Student: The target is a Nudix hydrolase domain-containing protein from Actinomycetes: MPPEDARGFAGVVLVDRRGWILLQERDEHARVDPEVWGLSGGHLEPGETPDEGALRELEEETGVRLDHGQLREVGAFANDHRESYGTWDRMWVYAAACDLTDADIDCREGRQIVFVDPEVARGLPLTKGAEAIVPAFLRSDVYASMAP

The starting nanobody, numbered sequentially along its chain, is: DVQLVESGGGLVNPGGSLRLSCAASGRISSFFAMGWFRQAPGKEREFVVAIMRNGRTKDAVSLEGRFTISRDNAKNTVYLQINSLRPEDTAVYYCASWARVRGYGLDDPRGYDYWGQGTLVTVSS

Here is the predicted structure of the unmutated complex.
């Protein structure tokens, strides 16, 4: 678990009707882990709860708007950002099932944001955070409840 | 451009085994994945098996594990081992490579960028 004073991050993993998960290919300008794949998400703002931050970041990065009732809590994960930011970060992860396709995703950040087959995702070069989160999510009861 | 050349096809008896080879002109370690597909007469091209750069594999469930993919990065070659051959395995077998990751599954031919010309496997009756 991240230290109590870790900075807060939040994100949502969308799961489409095929059971594929939405991932972002980071471009060469990303401050953390350029040109690898990761989750949508970002820092919580002052006074923001993790679910509020996750929904805000999803919309900012993809244009997708969800209701709070669509979220399922996956967990909180420690991200080792000491090399980049000098701190540990805590990431609160949610998931939501959706009927969206790649065409519904407005890629506002990174090189591309697309739904990825879980078998392909396991072979991707992932950010440090996603390396911890993606396998755990794919094994979770939350994912099982959304996948066909 | 990458060139893929299959070899090892031929006529085999039912119940036999065959190993196909796919030589690549580029370094296969740089591709995200490589795979084998086949096309029987009058049928659409179908997925057989694939291997990702990290060594994980996927095979078509309908083929009951009779098809195994392997690779030799030093020789830039991917292999398909076919066991317990049946007449319905008669097809042209194609090697394909997946250079850039896109939103397709390993069993979807649309994800593969380069294709060989194929090698014919005929299983006698």
């Amino acid at each position: 678990m991240p230290p109590e004073d870790a900075r807060g991050f939040a994100g949502v993993v969308l799961v489409d009707r095929r059971g594929w998960i939405l991932l972002q290919e980071r471009d060469e300008h990303a401050r953390v882990d350029p040109e690898v794949w990761g989750l949508s998400g970002g820092h919580l703002e002052p006074g923001e709860t993790p679910d509020e931050g996750a929904l805000r970041e999803l919309e900012e990065e993809t244009g997708v708007r969800l209701d709070h009732g669509q979220l399922r809590e996956v967990g909180a994960f420690a991200n080792d950002h000491r090399e980049s930011y000098g701190t540990w970060d805590r990431m609160w992860v949610y998931a939501a099932a959706c009927d969206l396709t790649d065409a519904d995703i407005d890629c506002r950040e990174g090189r591309q944001i697309v739904f990825v087959d879980p078998e392909v995702a396991r072979g991707l070069p992932l950010t440090k955070g996603a390396e911890a989160i993606v396998p755990a999510f794919l094994r979770s009861d939350v994912y099982a409840s959304m996948a066909p | 451009d990458v060139q893929l050349v299959e070899s090892g096809g031929g006529l085999v008896n039912p119940g036999g085994s065959l190993r196909l080879s796919c030589a690549a002109s580029g370094r296969i370690s740089s591709f995200f994945a490589m795979g084998w597909f086949r096309q029987a007469p009058g049928k659409e091209r179908e997925f057989v098996v694939a291997i990702m750069r990290n060594g994980r594999t996927k095979d078509a469930v309908s083929l009951e594990g009779r098809f195994t993919i392997s690779r030799d990065n030093a020789k830039n070659t991917v292999y398909l081992q076919i066991n317990s051959l049946r007449p319905e395995d008669t097809a042209v077998y194609y090697c394909a490579s997946w250079a850039r990751v896109r939103g397709y599954g390993l069993d979807d031919p649309r994800g593969y960028d380069y294709w060989g010309q194929g090698t014919l496997v005929t299983v006698s009756s």

Tutor: Every structure and effect described here comes from a computer prediction of the interface, not from measurement.

Student: What does Gly103Arg in the binder's CDR3 do?

Tutor: Computed binding goes down. Neither this variant nor the starting design docks reliably, so contacts cannot explain the drop.

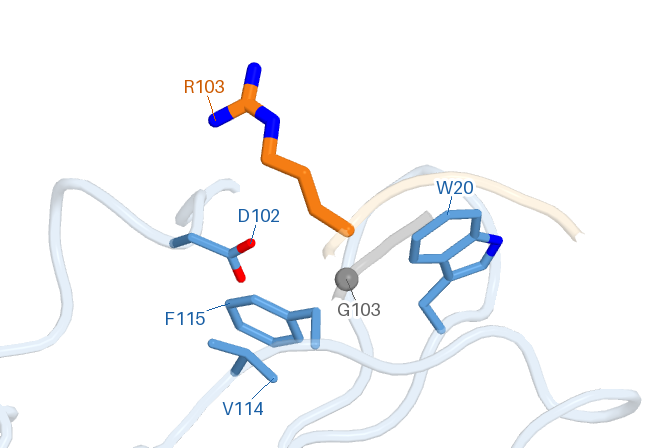
Gly103Arg is shown with the old residue gray, the new one orange, and target Trp20, Asp102, Val114 and Phe115 blue. Each close-up shows one of several predicted models, with close polar atoms joined by dashes; the text goes by what most predictions agree on, which may be fewer bonds.

Student: And Gly105Val, in the same loop?

Tutor: The calculation disfavors it. Valine adds a branched hydrophobic side chain, but the binder's placement stays uncertain.

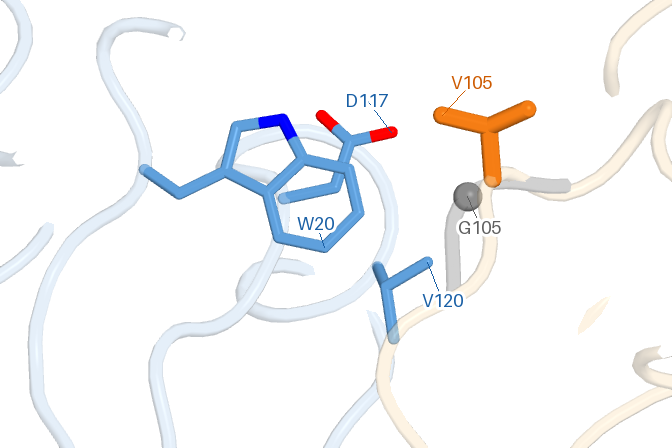
Gly105Val appears with target Trp20, Asp117 and Val120.

Student: What about Ser30Asp in CDR1 with Asp107Ile in CDR3?

Tutor: Computed binding falls. One loop gains a negative charge and the other loses one, with no dependable pose to interpret.

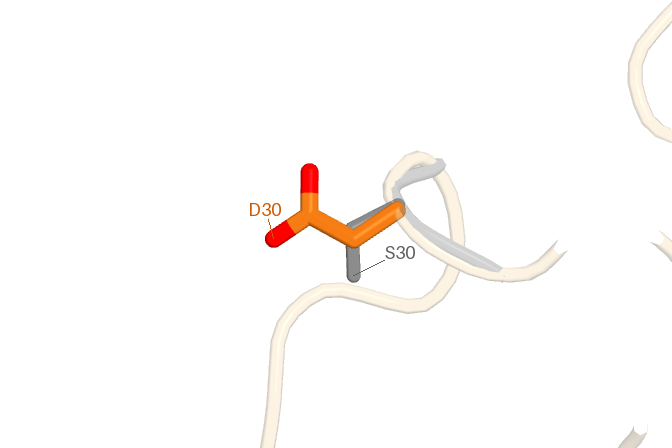
Ser30Asp is shown with the old binder overlaid on the new pose and no target residue close enough to draw.

Student: Suppose Phe32Trp in CDR1 is paired with Val101Leu in CDR3?

Tutor: That pair is disfavored too. Both hydrophobic side chains grow, yet the binder still has no settled site.

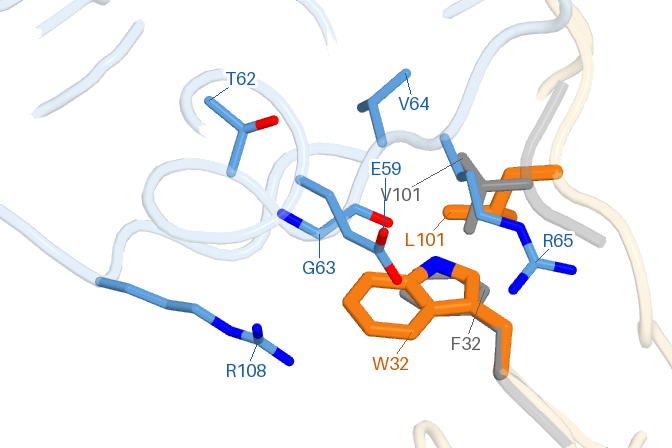
Val101Leu and Phe32Trp appear with target Glu59, Thr62, Val64, Arg65 and Arg108, the old binder overlaid on the new pose.

Student: How does Lys58Thr in CDR2 fare with Gly105Thr?

Tutor: Computed binding goes down. The docking remains unreliable, and neither substitution can be blamed individually.

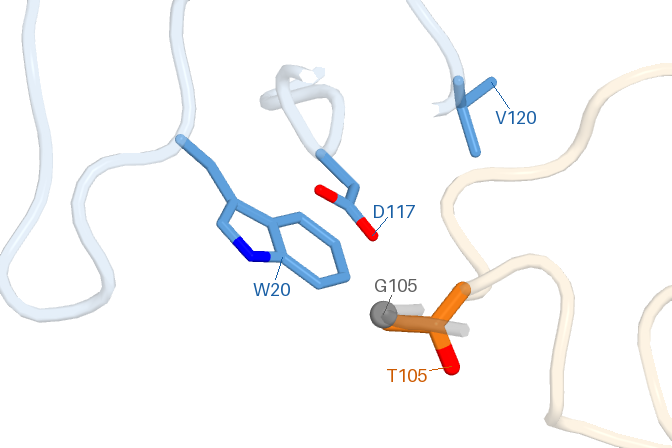
Gly105Thr is drawn with target Trp20, Asp117 and Val120.

Student: And Met52Leu in CDR2 with Tyr104Leu in CDR3?

Tutor: This variant is disfavored by the calculation, again without trustworthy contacts to say why.

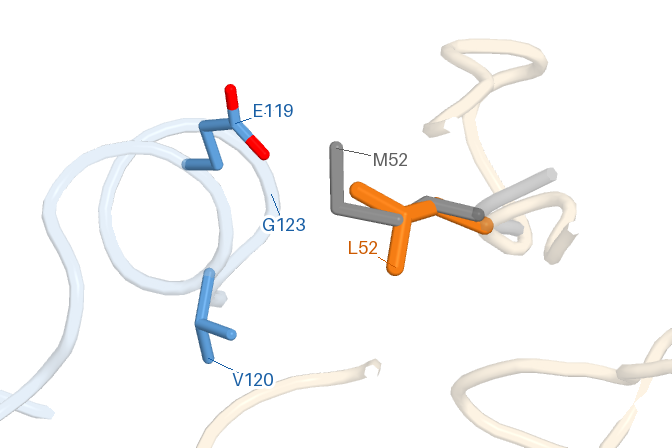
Met52Leu appears with target Glu119, Val120 and Gly123.

Student: What happens with Val101Asp?

Tutor: Computed binding drops. A charge replaces a hydrophobic group, and the pose is still unresolved. The starting design remains the current lead.

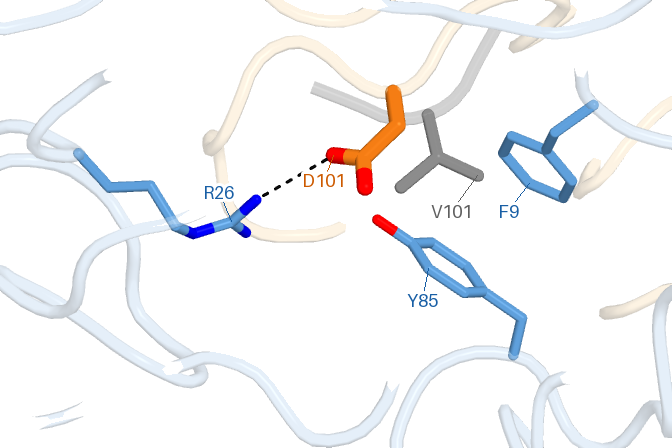
Val101Asp is shown with target Phe9, Arg26 and Tyr85, the old binder overlaid on the new pose.

Student: What about Phe32Val with Gly105Ala?

Tutor: Computed binding goes up, making this the current lead. The binder now takes a defined position, where Val32 grazes target Leu124 and Ala105 lightly meets target Trp20 and Asp117. Removing the ring may make room, or alanine may steady the loop, but the two effects cannot be separated.

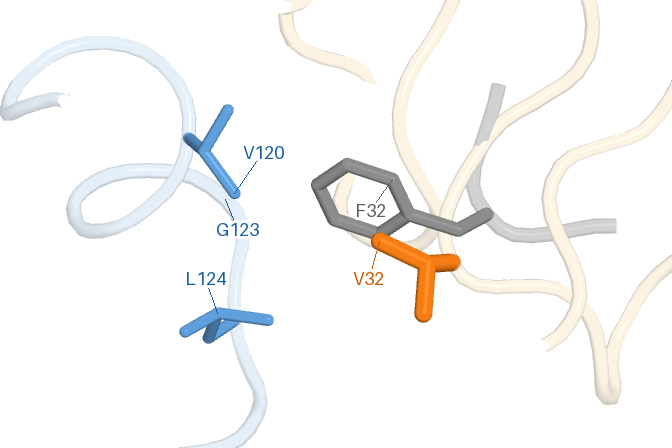
Phe32Val appears with target Val120, Gly123 and Leu124.

Student: On that background, what do Ser29Phe in CDR1 and Arg56Tyr in CDR2 do?

Tutor: The calculation favors them, and both carry forward. Binder Arg56 lay against target Arg122, putting two positive charges together. Tyr56 still rests on that arginine, and also packs against and hydrogen-bonds to target Glu119. Relief of repulsion is a plausible reason. Position 29 has no lasting target contact before or after, though an indirect contribution is possible.

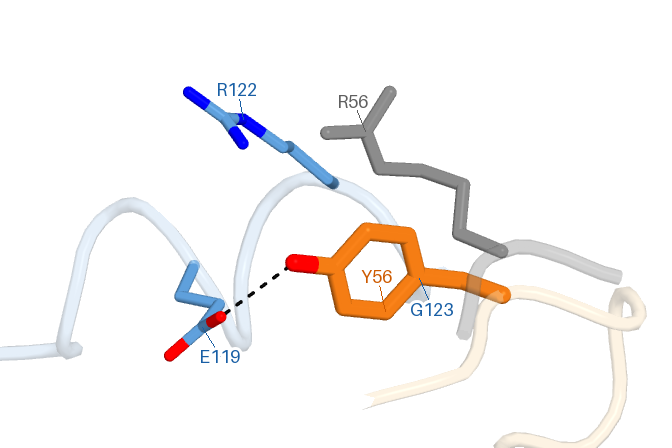
Arg56Tyr is drawn with target Glu119, Arg122 and Gly123.

Student: And Tyr104Leu by itself?

Tutor: Computed binding goes down sharply, so the current lead keeps its tyrosine. Either side chain only brushes target Trp20 and Val120, which leaves the large loss unexplained.

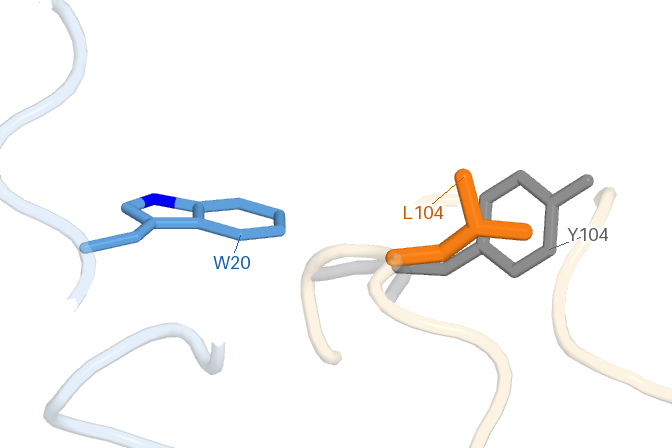
Tyr104Leu appears with target Trp20.

Student: How about Gly103Ser?

Tutor: Computed binding rises, and Ser103 joins the current lead. Glycine merely skimmed target Arg18, Trp20, Asp102 and Phe115. Serine hydrogen-bonds to target Asp102 and the backbone of Phe115, so a small polar residue seems to suit these polar partners.

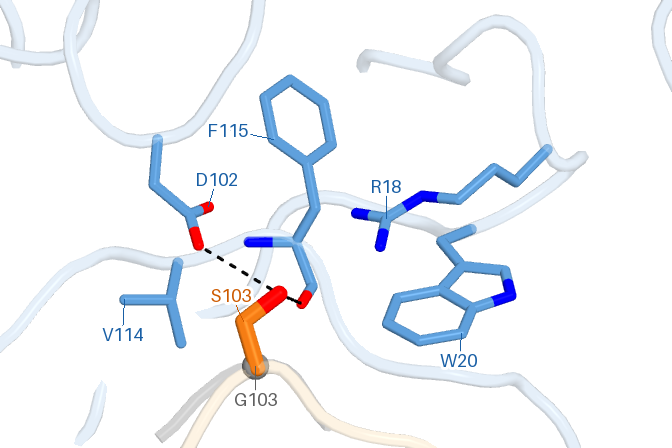
Gly103Ser is shown with target Arg18, Trp20, Asp102, Val114 and Phe115.

Student: What comes of Trp98Ala together with Tyr104Leu, both in CDR3?

Tutor: The pair is favored by the calculation and becomes the current lead. Ala98 gives up the tryptophan's contact with target Val120, while Leu104 packs against that valine, which the tyrosine only brushed. Binder Leu106 also settles onto target Val120, binder Val101 onto target Val116, and binder Arg102 onto target Val114. Ser103 loses both its hydrogen bonds.

Since Tyr104Leu alone was strongly disfavored, its effect depends on its surroundings. Perhaps removing the bulky tryptophan lets the loop rearrange over the target's valines, although Ser103 was also absent from that earlier variant.

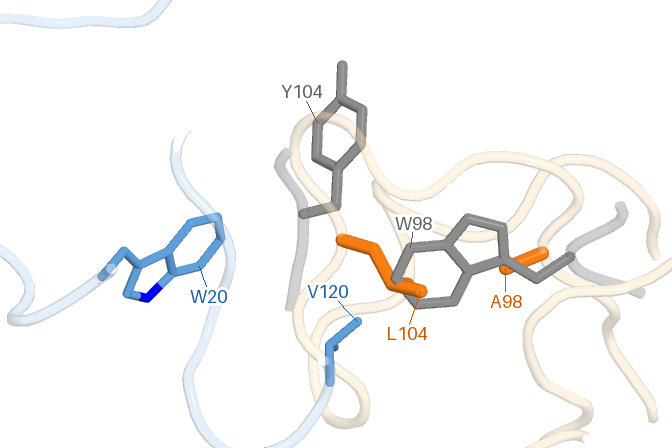
Tyr104Leu and Trp98Ala appear with target Trp20 and Val120.

Student: What if Leu104Tyr is combined with Ala105Ser?

Tutor: Computed binding falls steeply, and neither is kept. Leu104 packed against target Val120 and Ala105 against target Trp20, whereas Tyr104 hardly reaches either. Ser105 hydrogen-bonds to target Asp117 and binder Ser103 regains its bonds, but the packing on target Val116 and Val114 disappears. This suggests that these hydrogen bonds cannot make up for the lost nonpolar contact.

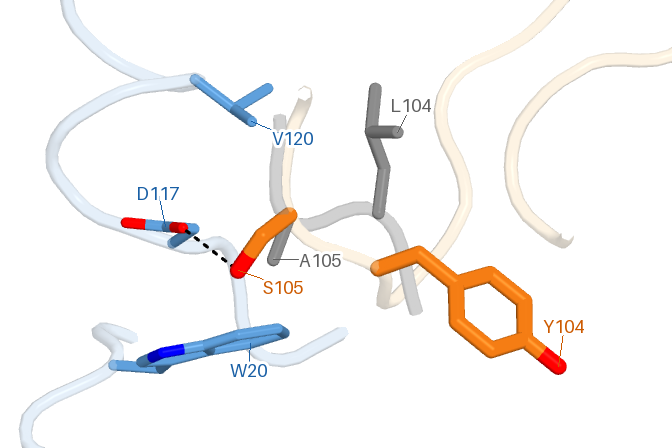
Ala105Ser and Leu104Tyr are drawn with target Trp20, Asp117 and Val120.

Student: And Arg100Gln with Ser103Gly, also in CDR3?

Tutor: Computed binding is essentially unchanged, so the current lead stands. Neither residue at 100 holds a contact with the target. Ser103 now only grazes target Trp20 and Asp102, and glycine still grazes Trp20, so there is probably little to lose.

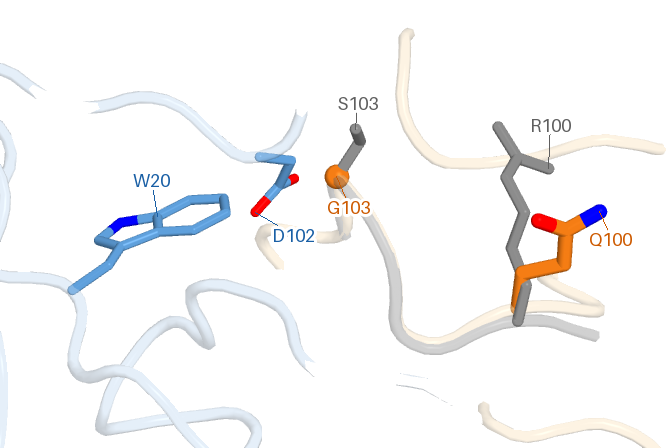
Ser103Gly and Arg100Gln appear with target Trp20 and Asp102.

Student: What about Tyr56Leu with Ala105Gln?

Tutor: The calculation has no clear preference, and the current lead stays. Leu56 keeps the packing on target Arg122 but loses that on Glu119, along with the hydrogen bonds to both. Gln105 lies against target Trp20 as alanine did. Those bonds may be dispensable, unless one substitution offsets the other.

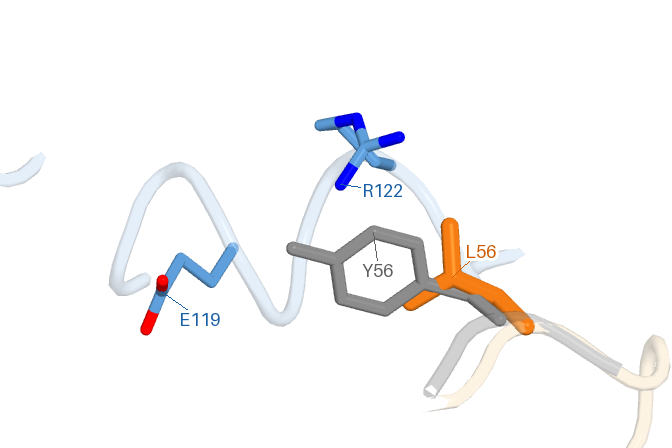
Tyr56Leu is shown with target Glu119 and Arg122.

Student: How does Leu104Asn fare?

Tutor: It is strongly disfavored by the calculation and is dropped. Leucine sat against target Val120, but with asparagine the binder no longer docks reliably. The two are similar in size, so losing hydrophobic character is the likely cause.

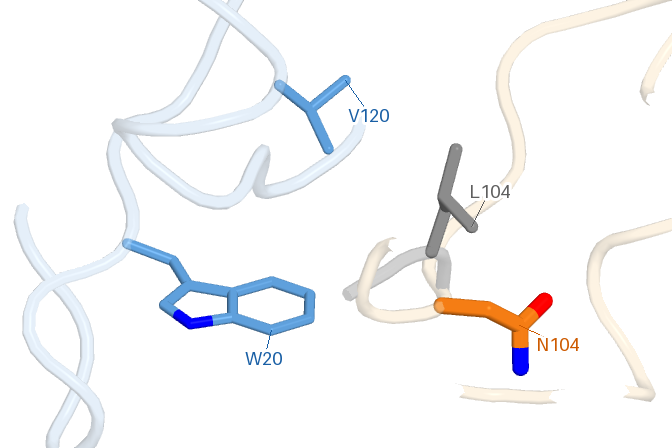
Leu104Asn appears with target Trp20 and Val120.

Student: And Ser30Trp in CDR1 with Arg102Phe in CDR3?

Tutor: Computed binding goes down a long way, so neither carries forward. Position 30 has no stable target contact in either form. Binder Arg102 lay against target Asp102 and Val114, while phenylalanine keeps only the aspartate, whose charge it cannot complement. The salt bridge from binder Lys58 to target Glu119 also vanishes. That hints at a wider shift, to which either substitution could contribute.

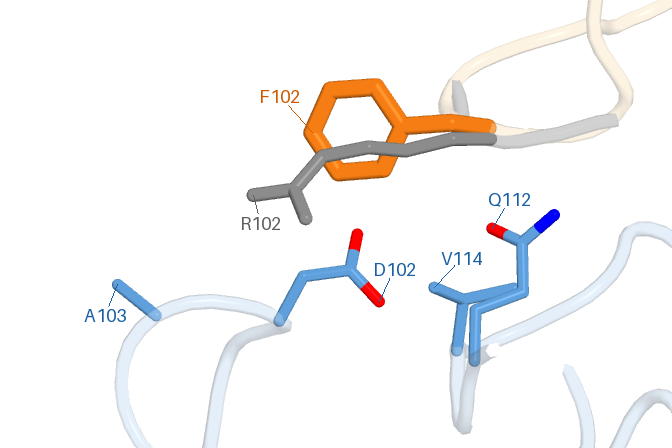
Arg102Phe is drawn with target Asp102, Ala103, Gln112 and Val114.

Student: Which design comes out best overall?

Tutor: The one carrying Ser29Phe, Phe32Val, Arg56Tyr, Trp98Ala, Gly103Ser, Tyr104Leu and Gly105Ala. Its computed binding is far above the starting design's, and its interface is confidently predicted: DVQLVESGGGLVNPGGSLRLSCAASGRIFSFVAMGWFRQAPGKEREFVVAIMRNGYTKDAVSLEGRFTISRDNAKNTVYLQINSLRPEDTAVYYCASAARVRSLALDDPRGYDYWGQGTLVTVSS

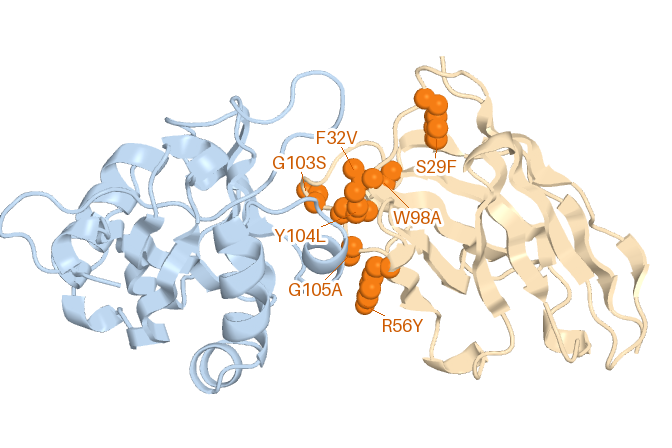
The whole complex shows the target pale blue, the binder pale orange, and side chains that differ from the start as orange spheres.

Student: So what does this target want from a binder?

Tutor: The predictions favor a CDR3 that covers the target's hydrophobic patch with aliphatic side chains. Binder Leu104 and Leu106 cover target Val120, Val101 meets target Trp37, Val116 and Leu124, and Ala105 rests on target Trp20, where glutamine also appears to fit. Alongside them, the long side chain of binder Arg102 lies against target Asp102 and Val114. Smaller residues at binder positions 32 and 98 accompany this arrangement, though each arrived with another substitution.

In CDR2, hydrophobic Met52 covers target Val120 and Gly123, polar Asn54 hydrogen-bonds to the backbone of target Arg122, and positive Lys58 pairs with target Glu119. Binder position 56 seems best served by an uncharged side chain, such as tyrosine or leucine, that can pack against target Arg122.

The predictions argue against a positive charge at binder position 56, asparagine at 104, and trading CDR3 packing for hydrogen bonds. Less certainly, they discourage phenylalanine at 102. Leucine at 104 is favored only in designs that also have alanine at 98, so those two are best kept together.